# An antibody Fv against barrier-to-autointegration factor

Barrier-to-autointegration factor is a small DNA-binding protein of animals. The site on it was mostly helical, a hydrophobic patch bordered by both basic and acidic side chains.

Target sequence: MTTSQKHRDFVGEPMGDKPVRCLAGIGEVLGQKLECRGFDKAYMVLGQFLVLKKDEDLFREWLNDICGANAKQSQDCFECLREWCDAFL

Starting Fv: VH: QVQLVQSGAEVKKPGASVKVSCKASGYDVLYFLTHWVRQAPGQGLEWMGYINFANGEAKYNEKFKGKATMTSDTSASTAYMELSSLRSDDTAVYYCARSTFTTILFKYWGQGTTVTVSS VL: DIVMTQSPSTLSASVGDRVTITCKASQSIIFLVAWYQQKPGKAPKLLISDADNLQSGVPSRFSGSGSGTEFTLTISSLQPDDFATYFCQQDKDLSATFGQGTKLEIK

All structures and binding outcomes here were computed, and none was measured. The prefixes H: and L: mark the binder's heavy and light chains, each numbered sequentially; unprefixed residues are the target's.

In the starting model, CDR-H1 lay against Val51, Lys53 and Leu58. CDR-H3 covered Phe39, Trp62 and Ile66 and reached the acidic Glu61 and Asp65, while the light chain gathered around Lys33, Cys36 and Arg37.

## The basic residues Arg37 and Lys53

The first trial, L:Asp91Glu in CDR-L3, was predicted to weaken binding. The aspartate had held Arg37 through a salt bridge and a backbone hydrogen bond, whereas the glutamate variant could not be placed reliably on the target. Since the charge was unchanged, the extra methylene was the likely problem.

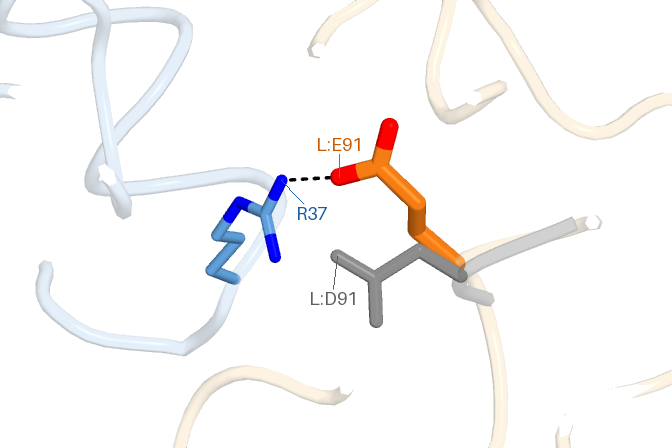
L:Asp91Glu beside Arg37, with the old side chain in gray, the new one in orange and the target in blue. Only one of the repeated predictions is pictured each time, with dashes for its possible hydrogen bonds; the text follows the consensus of the predictions, so the two can differ.

H:Tyr31Glu, in CDR-H1, left predicted binding about level, and the starting design remained the running best. Tyrosine had rested on Val51 and Lys53; glutamate lay against Leu52 and formed a salt bridge with Lys53. Other contacts appeared too, but the bridge from H:Arg98 to Glu61 was lost, perhaps cancelling the gains.

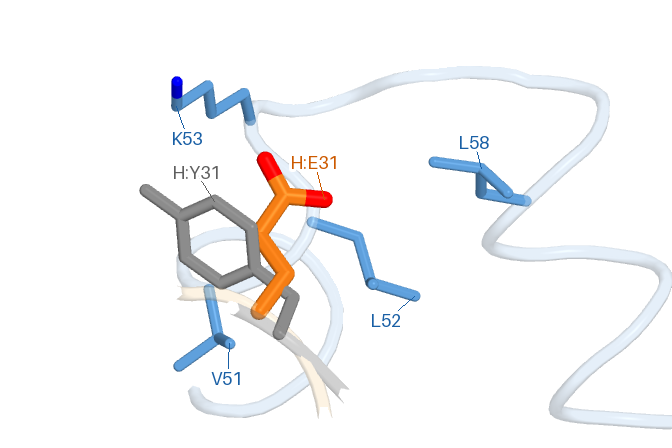
H:Tyr31Glu with Val51, Leu52, Lys53 and Leu58.

## The heavy-chain loops around Trp62

With H:Thr102Val in CDR-H3, the Fv was expected to be a far weaker binder. Threonine had touched Phe39 and hydrogen-bonded to Trp62, and with valine no trustworthy binding mode emerged. Valine has almost the same shape but no hydroxyl, which suggests that the bond to Trp62 mattered.

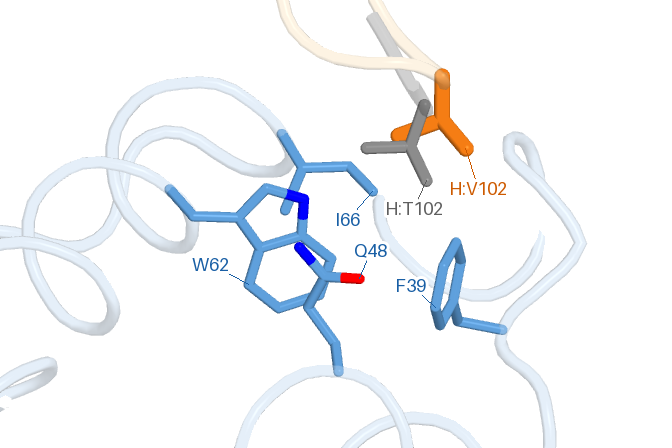
H:Thr102Val among Phe39, Gln48, Trp62 and Ile66.

The next trial paired H:Asp28Asn in CDR-H1 with H:Thr103Glu in CDR-H3 and came out far behind in the prediction. H:Asp28 had formed a salt bridge with Lys53, and H:Thr103 had leaned on Arg37 and Ile66. The new complex was too uncertain to read. Losing the charge pair, pushing a long acid toward Asp65, or both could have been responsible.

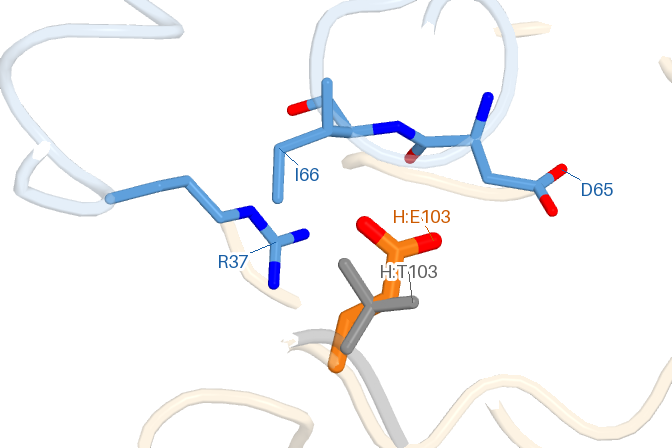
H:Thr103Glu with Arg37, Asp65 and Ile66.

Reversing a charge at the base of CDR-H3, H:Arg98Glu, was expected to hurt. Arginine had paired with Glu61, but glutamate found no lasting partner, and H:Thr102 lost its hydrogen bond to Trp62. An acid probably suited this acidic stretch of helix poorly.

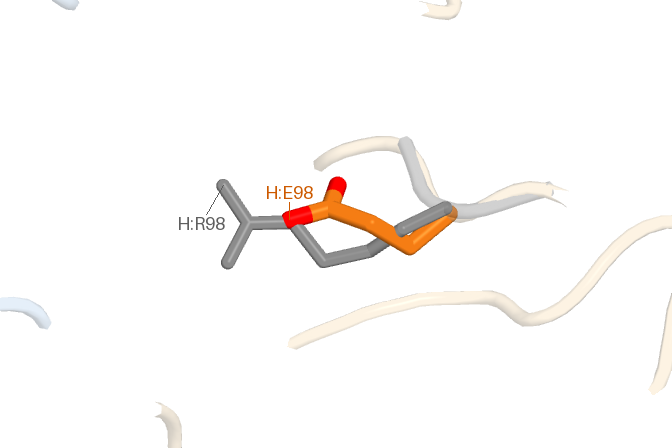
H:Arg98Glu, with the old binder laid onto the new pose and no target residue near enough to draw.

Together, H:Tyr31Val and the CDR-L1 edit L:Leu32Tyr made little predicted difference and were not kept. The smaller valine retained Val51 but no longer reached Lys53, while the new tyrosine lay on Arg37 as leucine had. Both positions seemed tolerant, although opposing effects could have been hidden in the pair.

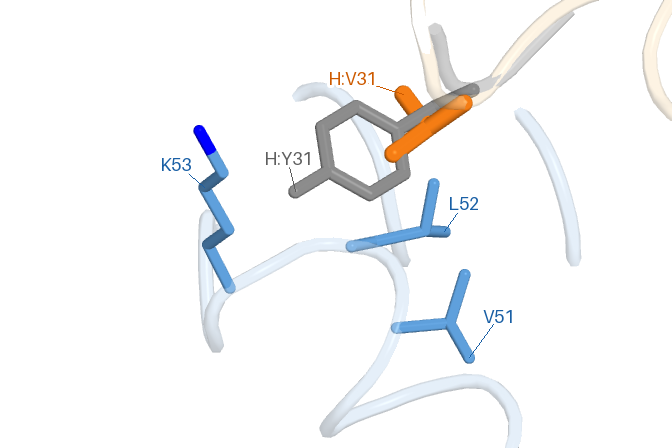
H:Tyr31Val with Val51, Leu52 and Lys53.

## The flanks at Asp65 and Cys36

H:Lys107Tyr, in CDR-H3, was predicted to strengthen binding and gave a new running best. Lysine had made salt bridges with Glu61 and Asp65. Tyrosine instead hydrogen-bonded to Asp65 and packed against it, while H:Leu105 lost touch with that residue. Exposed salt bridges often barely repay the cost of shedding water, which may be why a neutral ring could replace them.

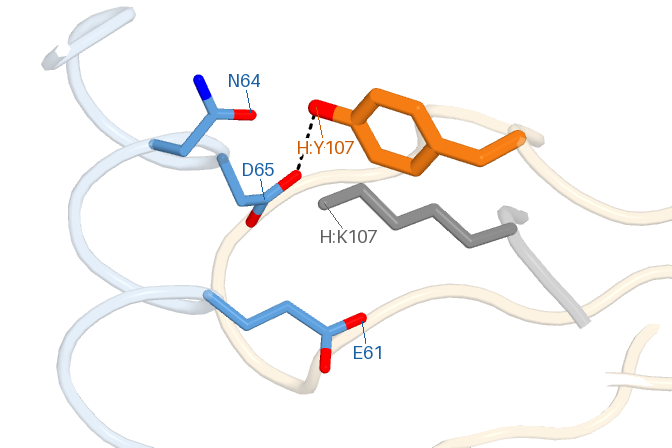
H:Lys107Tyr near Glu61, Asn64 and Asp65.

Added to that design, L:Phe31Ile in CDR-L1 came out ahead in the prediction and was carried forward. Isoleucine touched Lys33 and Cys36, just as phenylalanine had. The differences lay in CDR-L2, where L:Asp50 gained a backbone hydrogen bond with Lys33, and L:Asn53 bonded to Lys33 and the backbone of Cys67. The smaller side chain may have let that neighbouring loop settle closer.

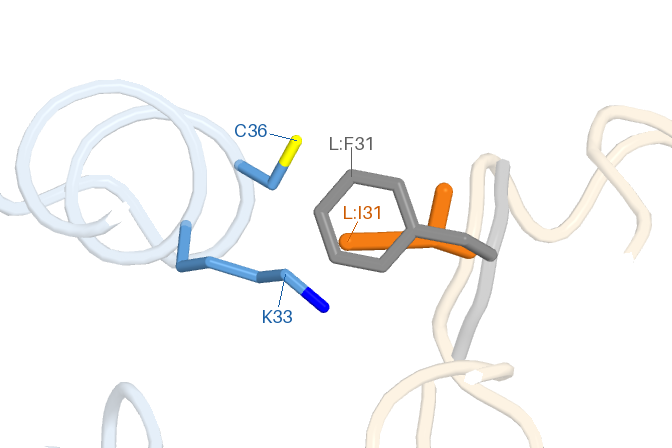
L:Phe31Ile with Lys33 and Cys36.

After H:Tyr107Phe, the Fv was predicted to bind more tightly, and it became the running best. Removing the hydroxyl ended the hydrogen bond to Asp65, and phenylalanine had no persistent contact with the target. The contacts did not explain this gain, though the tyrosine's bond was evidently dispensable.

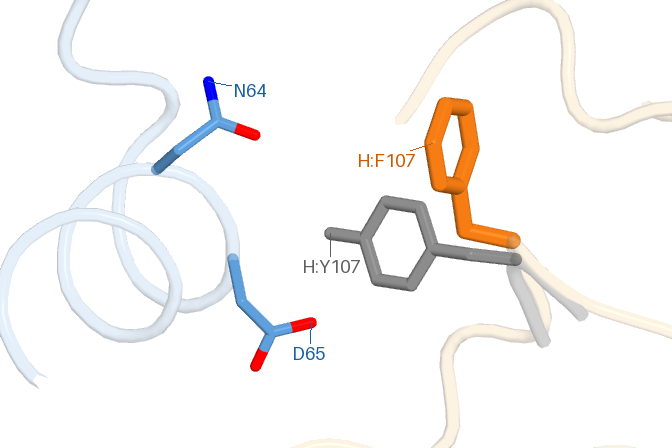
H:Tyr107Phe near Asn64 and Asp65.

## The hydrophobic patch and the Lys33 edge

Combining H:Thr102Phe with L:Asn53Leu in CDR-L2 was expected to hurt badly. The ring touched Phe39, Gln48, Trp62 and Ile66 but gave up the hydrogen bond to Trp62. Leucine lost the asparagine's bonds to Lys33 and Cys67 and only grazed Gly68. Neither edit could be blamed alone, but broader packing apparently failed to make up for the lost polar contacts.

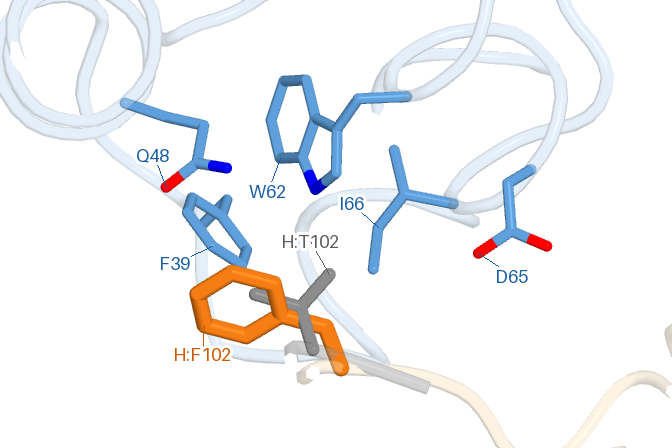
H:Thr102Phe among Phe39, Gln48, Trp62, Asp65 and Ile66.

Lengthening an acid in CDR-L2, L:Asp52Glu, gave a design predicted to bind more weakly. Aspartate had formed a salt bridge with Lys33, whereas glutamate held nothing steadily. The hydrogen bonds from L:Asp50 to Lys33 and from L:Asn53 to Cys67 also disappeared. As at L:Asp91, reach seemed to matter along with charge.

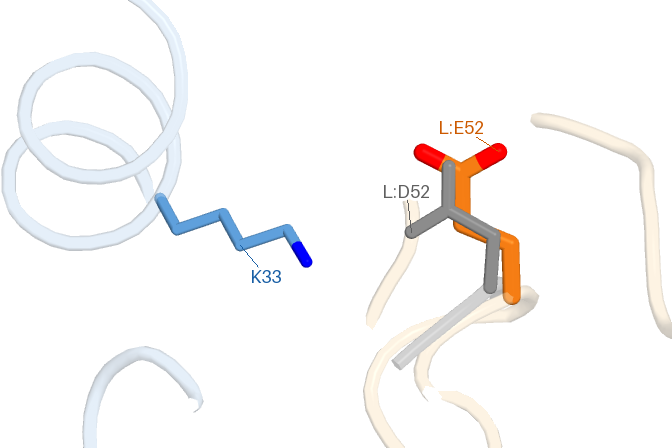
L:Asp52Glu beside Lys33.

H:Phe32Ser, in CDR-H1, fell far behind the running best in the prediction. The ring had rested on Leu58, and the small, polar serine made no lasting contact. The large penalty suggests that this hydrophobic contact was an anchor, though the ring may also have supported the binder's own loops.

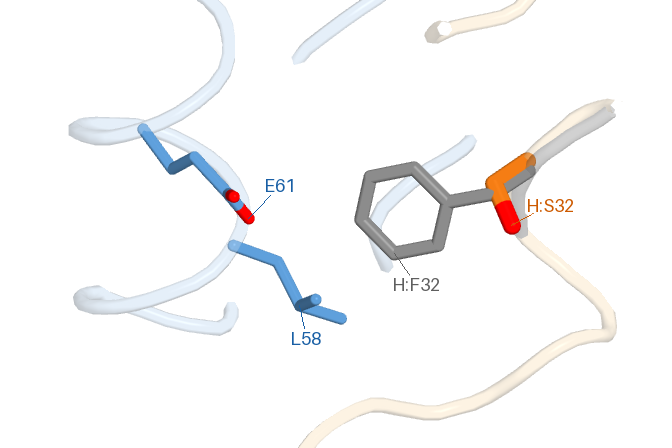
H:Phe32Ser with Leu58 and Glu61.

The prediction hardly moved for L:Asp50Gln in CDR-L2, so the aspartate stayed. Glutamine gave up the salt bridge with Arg37, kept the contacts with Lys33 and added hydrogen bonds to the backbones of Lys33 and Ile66. L:Asp91 also regained a backbone hydrogen bond with Arg37. These new bonds plausibly offset the lost charge pair.

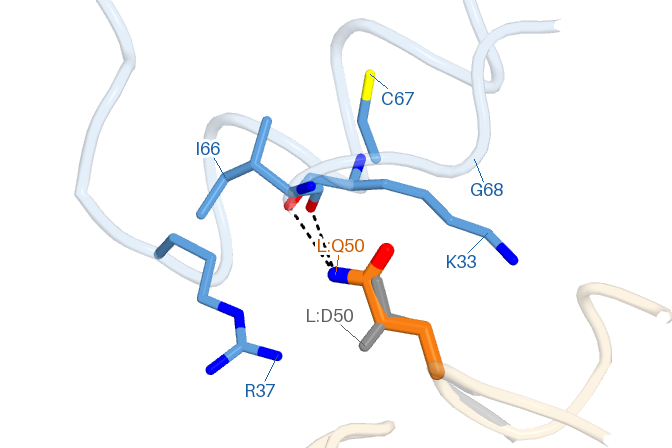
L:Asp50Gln with Lys33, Arg37, Ile66, Cys67 and Gly68.

H:Tyr31Phe was expected neither to help nor to hurt, and was set aside. In the running best, the tyrosine now lay on Leu52 and Leu58; phenylalanine kept those contacts and added Lys53. Along with the glutamate and valine variants, this pointed to a permissive position.

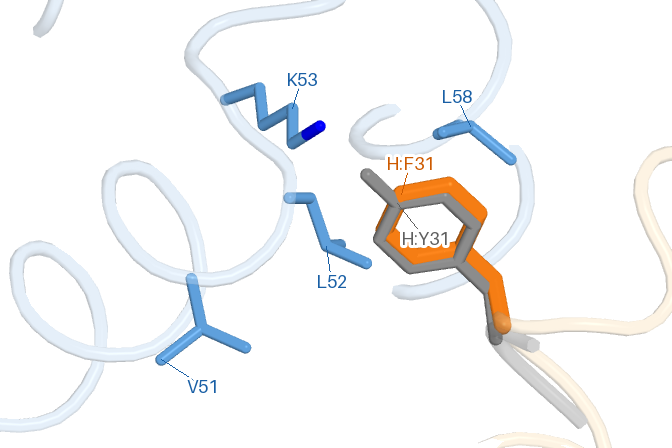
H:Tyr31Phe with Val51, Leu52, Lys53 and Leu58.

## Between Arg37 and Asp65

H:Thr103Asp was predicted to weaken binding. Threonine had sat among Arg37, Asp65 and Ile66, hydrogen-bonding to Asp65. Aspartate gained a salt bridge with Arg37 but brought its charge close to Asp65, which also lost its hydrogen bond from H:Thr100. Repulsion and the lost bonds probably outweighed the new bridge.

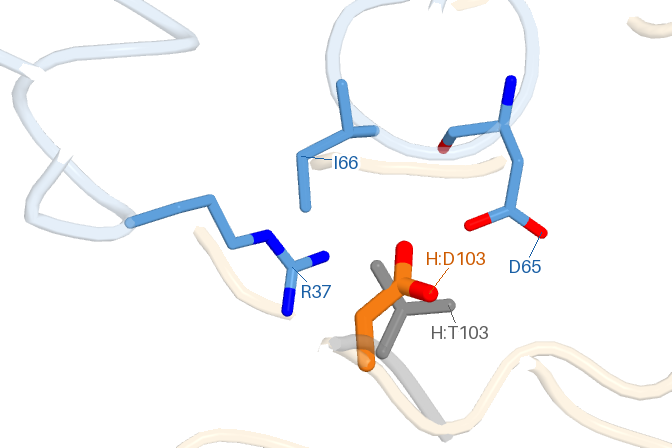
H:Thr103Asp with Arg37, Asp65 and Ile66.

A design carrying H:Thr103Ala and L:Asn53Thr was expected to be a stronger binder, and both edits were kept. Alanine touched only Arg37, letting go of Asp65 and Ile66. The new light-chain threonine preserved the hydrogen bond to Lys33 but not the one to Cys67. These sparser contacts did not account for the gain, and neither edit was tried alone.

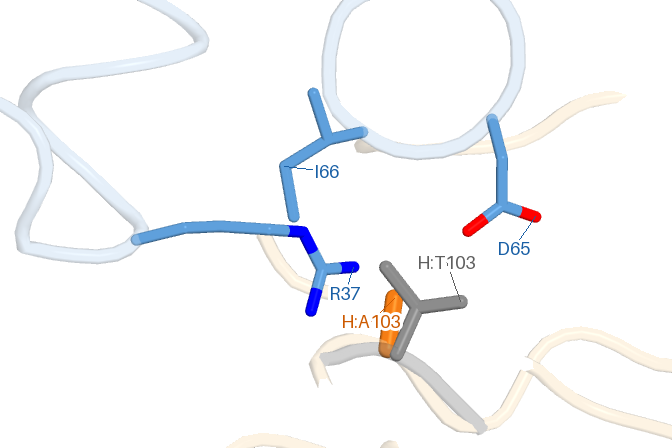
H:Thr103Ala with Arg37, Asp65 and Ile66.

## The interface as a whole

The best design overall carried H:Thr103Ala, H:Lys107Phe, L:Phe31Ile and L:Asn53Thr. It was predicted to bind far more tightly than the start, and its interface was modelled with confidence.

Final Fv: VH: QVQLVQSGAEVKKPGASVKVSCKASGYDVLYFLTHWVRQAPGQGLEWMGYINFANGEAKYNEKFKGKATMTSDTSASTAYMELSSLRSDDTAVYYCARSTFTAILFFYWGQGTTVTVSS VL: DIVMTQSPSTLSASVGDRVTITCKASQSIIILVAWYQQKPGKAPKLLISDADTLQSGVPSRFSGSGSGTEFTLTISSLQPDDFATYFCQQDKDLSATFGQGTKLEIK

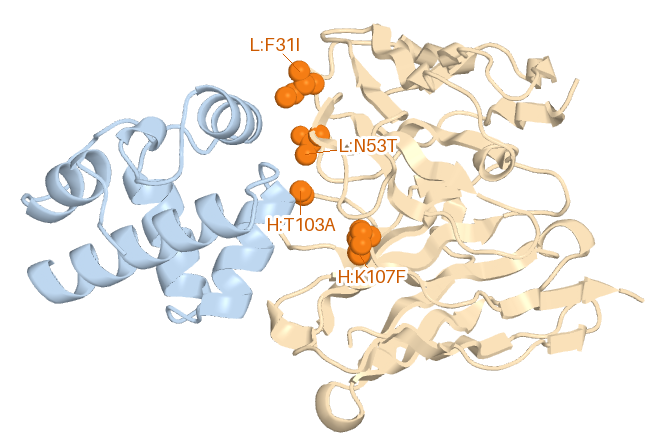
The whole final complex, with the target in pale blue, the binder in pale orange and the side chains that differ from the start as orange spheres.

On the hydrophobic patch, the predictions favored a large nonpolar side chain against Leu58, as at H:Phe32, and a small hydroxyl-bearing one beside Phe39 and Trp62, as at H:Thr102. Around it they favored well-placed charges: H:Arg98 facing Glu61, and the short acids L:Asp52 and L:Asp91 facing Lys33 and Arg37.

They also preferred isoleucine to phenylalanine at L:31, and a neutral ring to lysine at H:107. A small, uncharged residue at H:103 did well in combination with a hydrogen-bonding one at L:53. H:31 accepted varied side chains, and L:50 tolerated glutamine.

The changes to avoid, according to the predictions, were lengthening the acids at L:52 and L:91, putting an acid at H:98 or H:103, shrinking H:Phe32 to a polar residue, and replacing H:Thr102 with a purely hydrophobic one.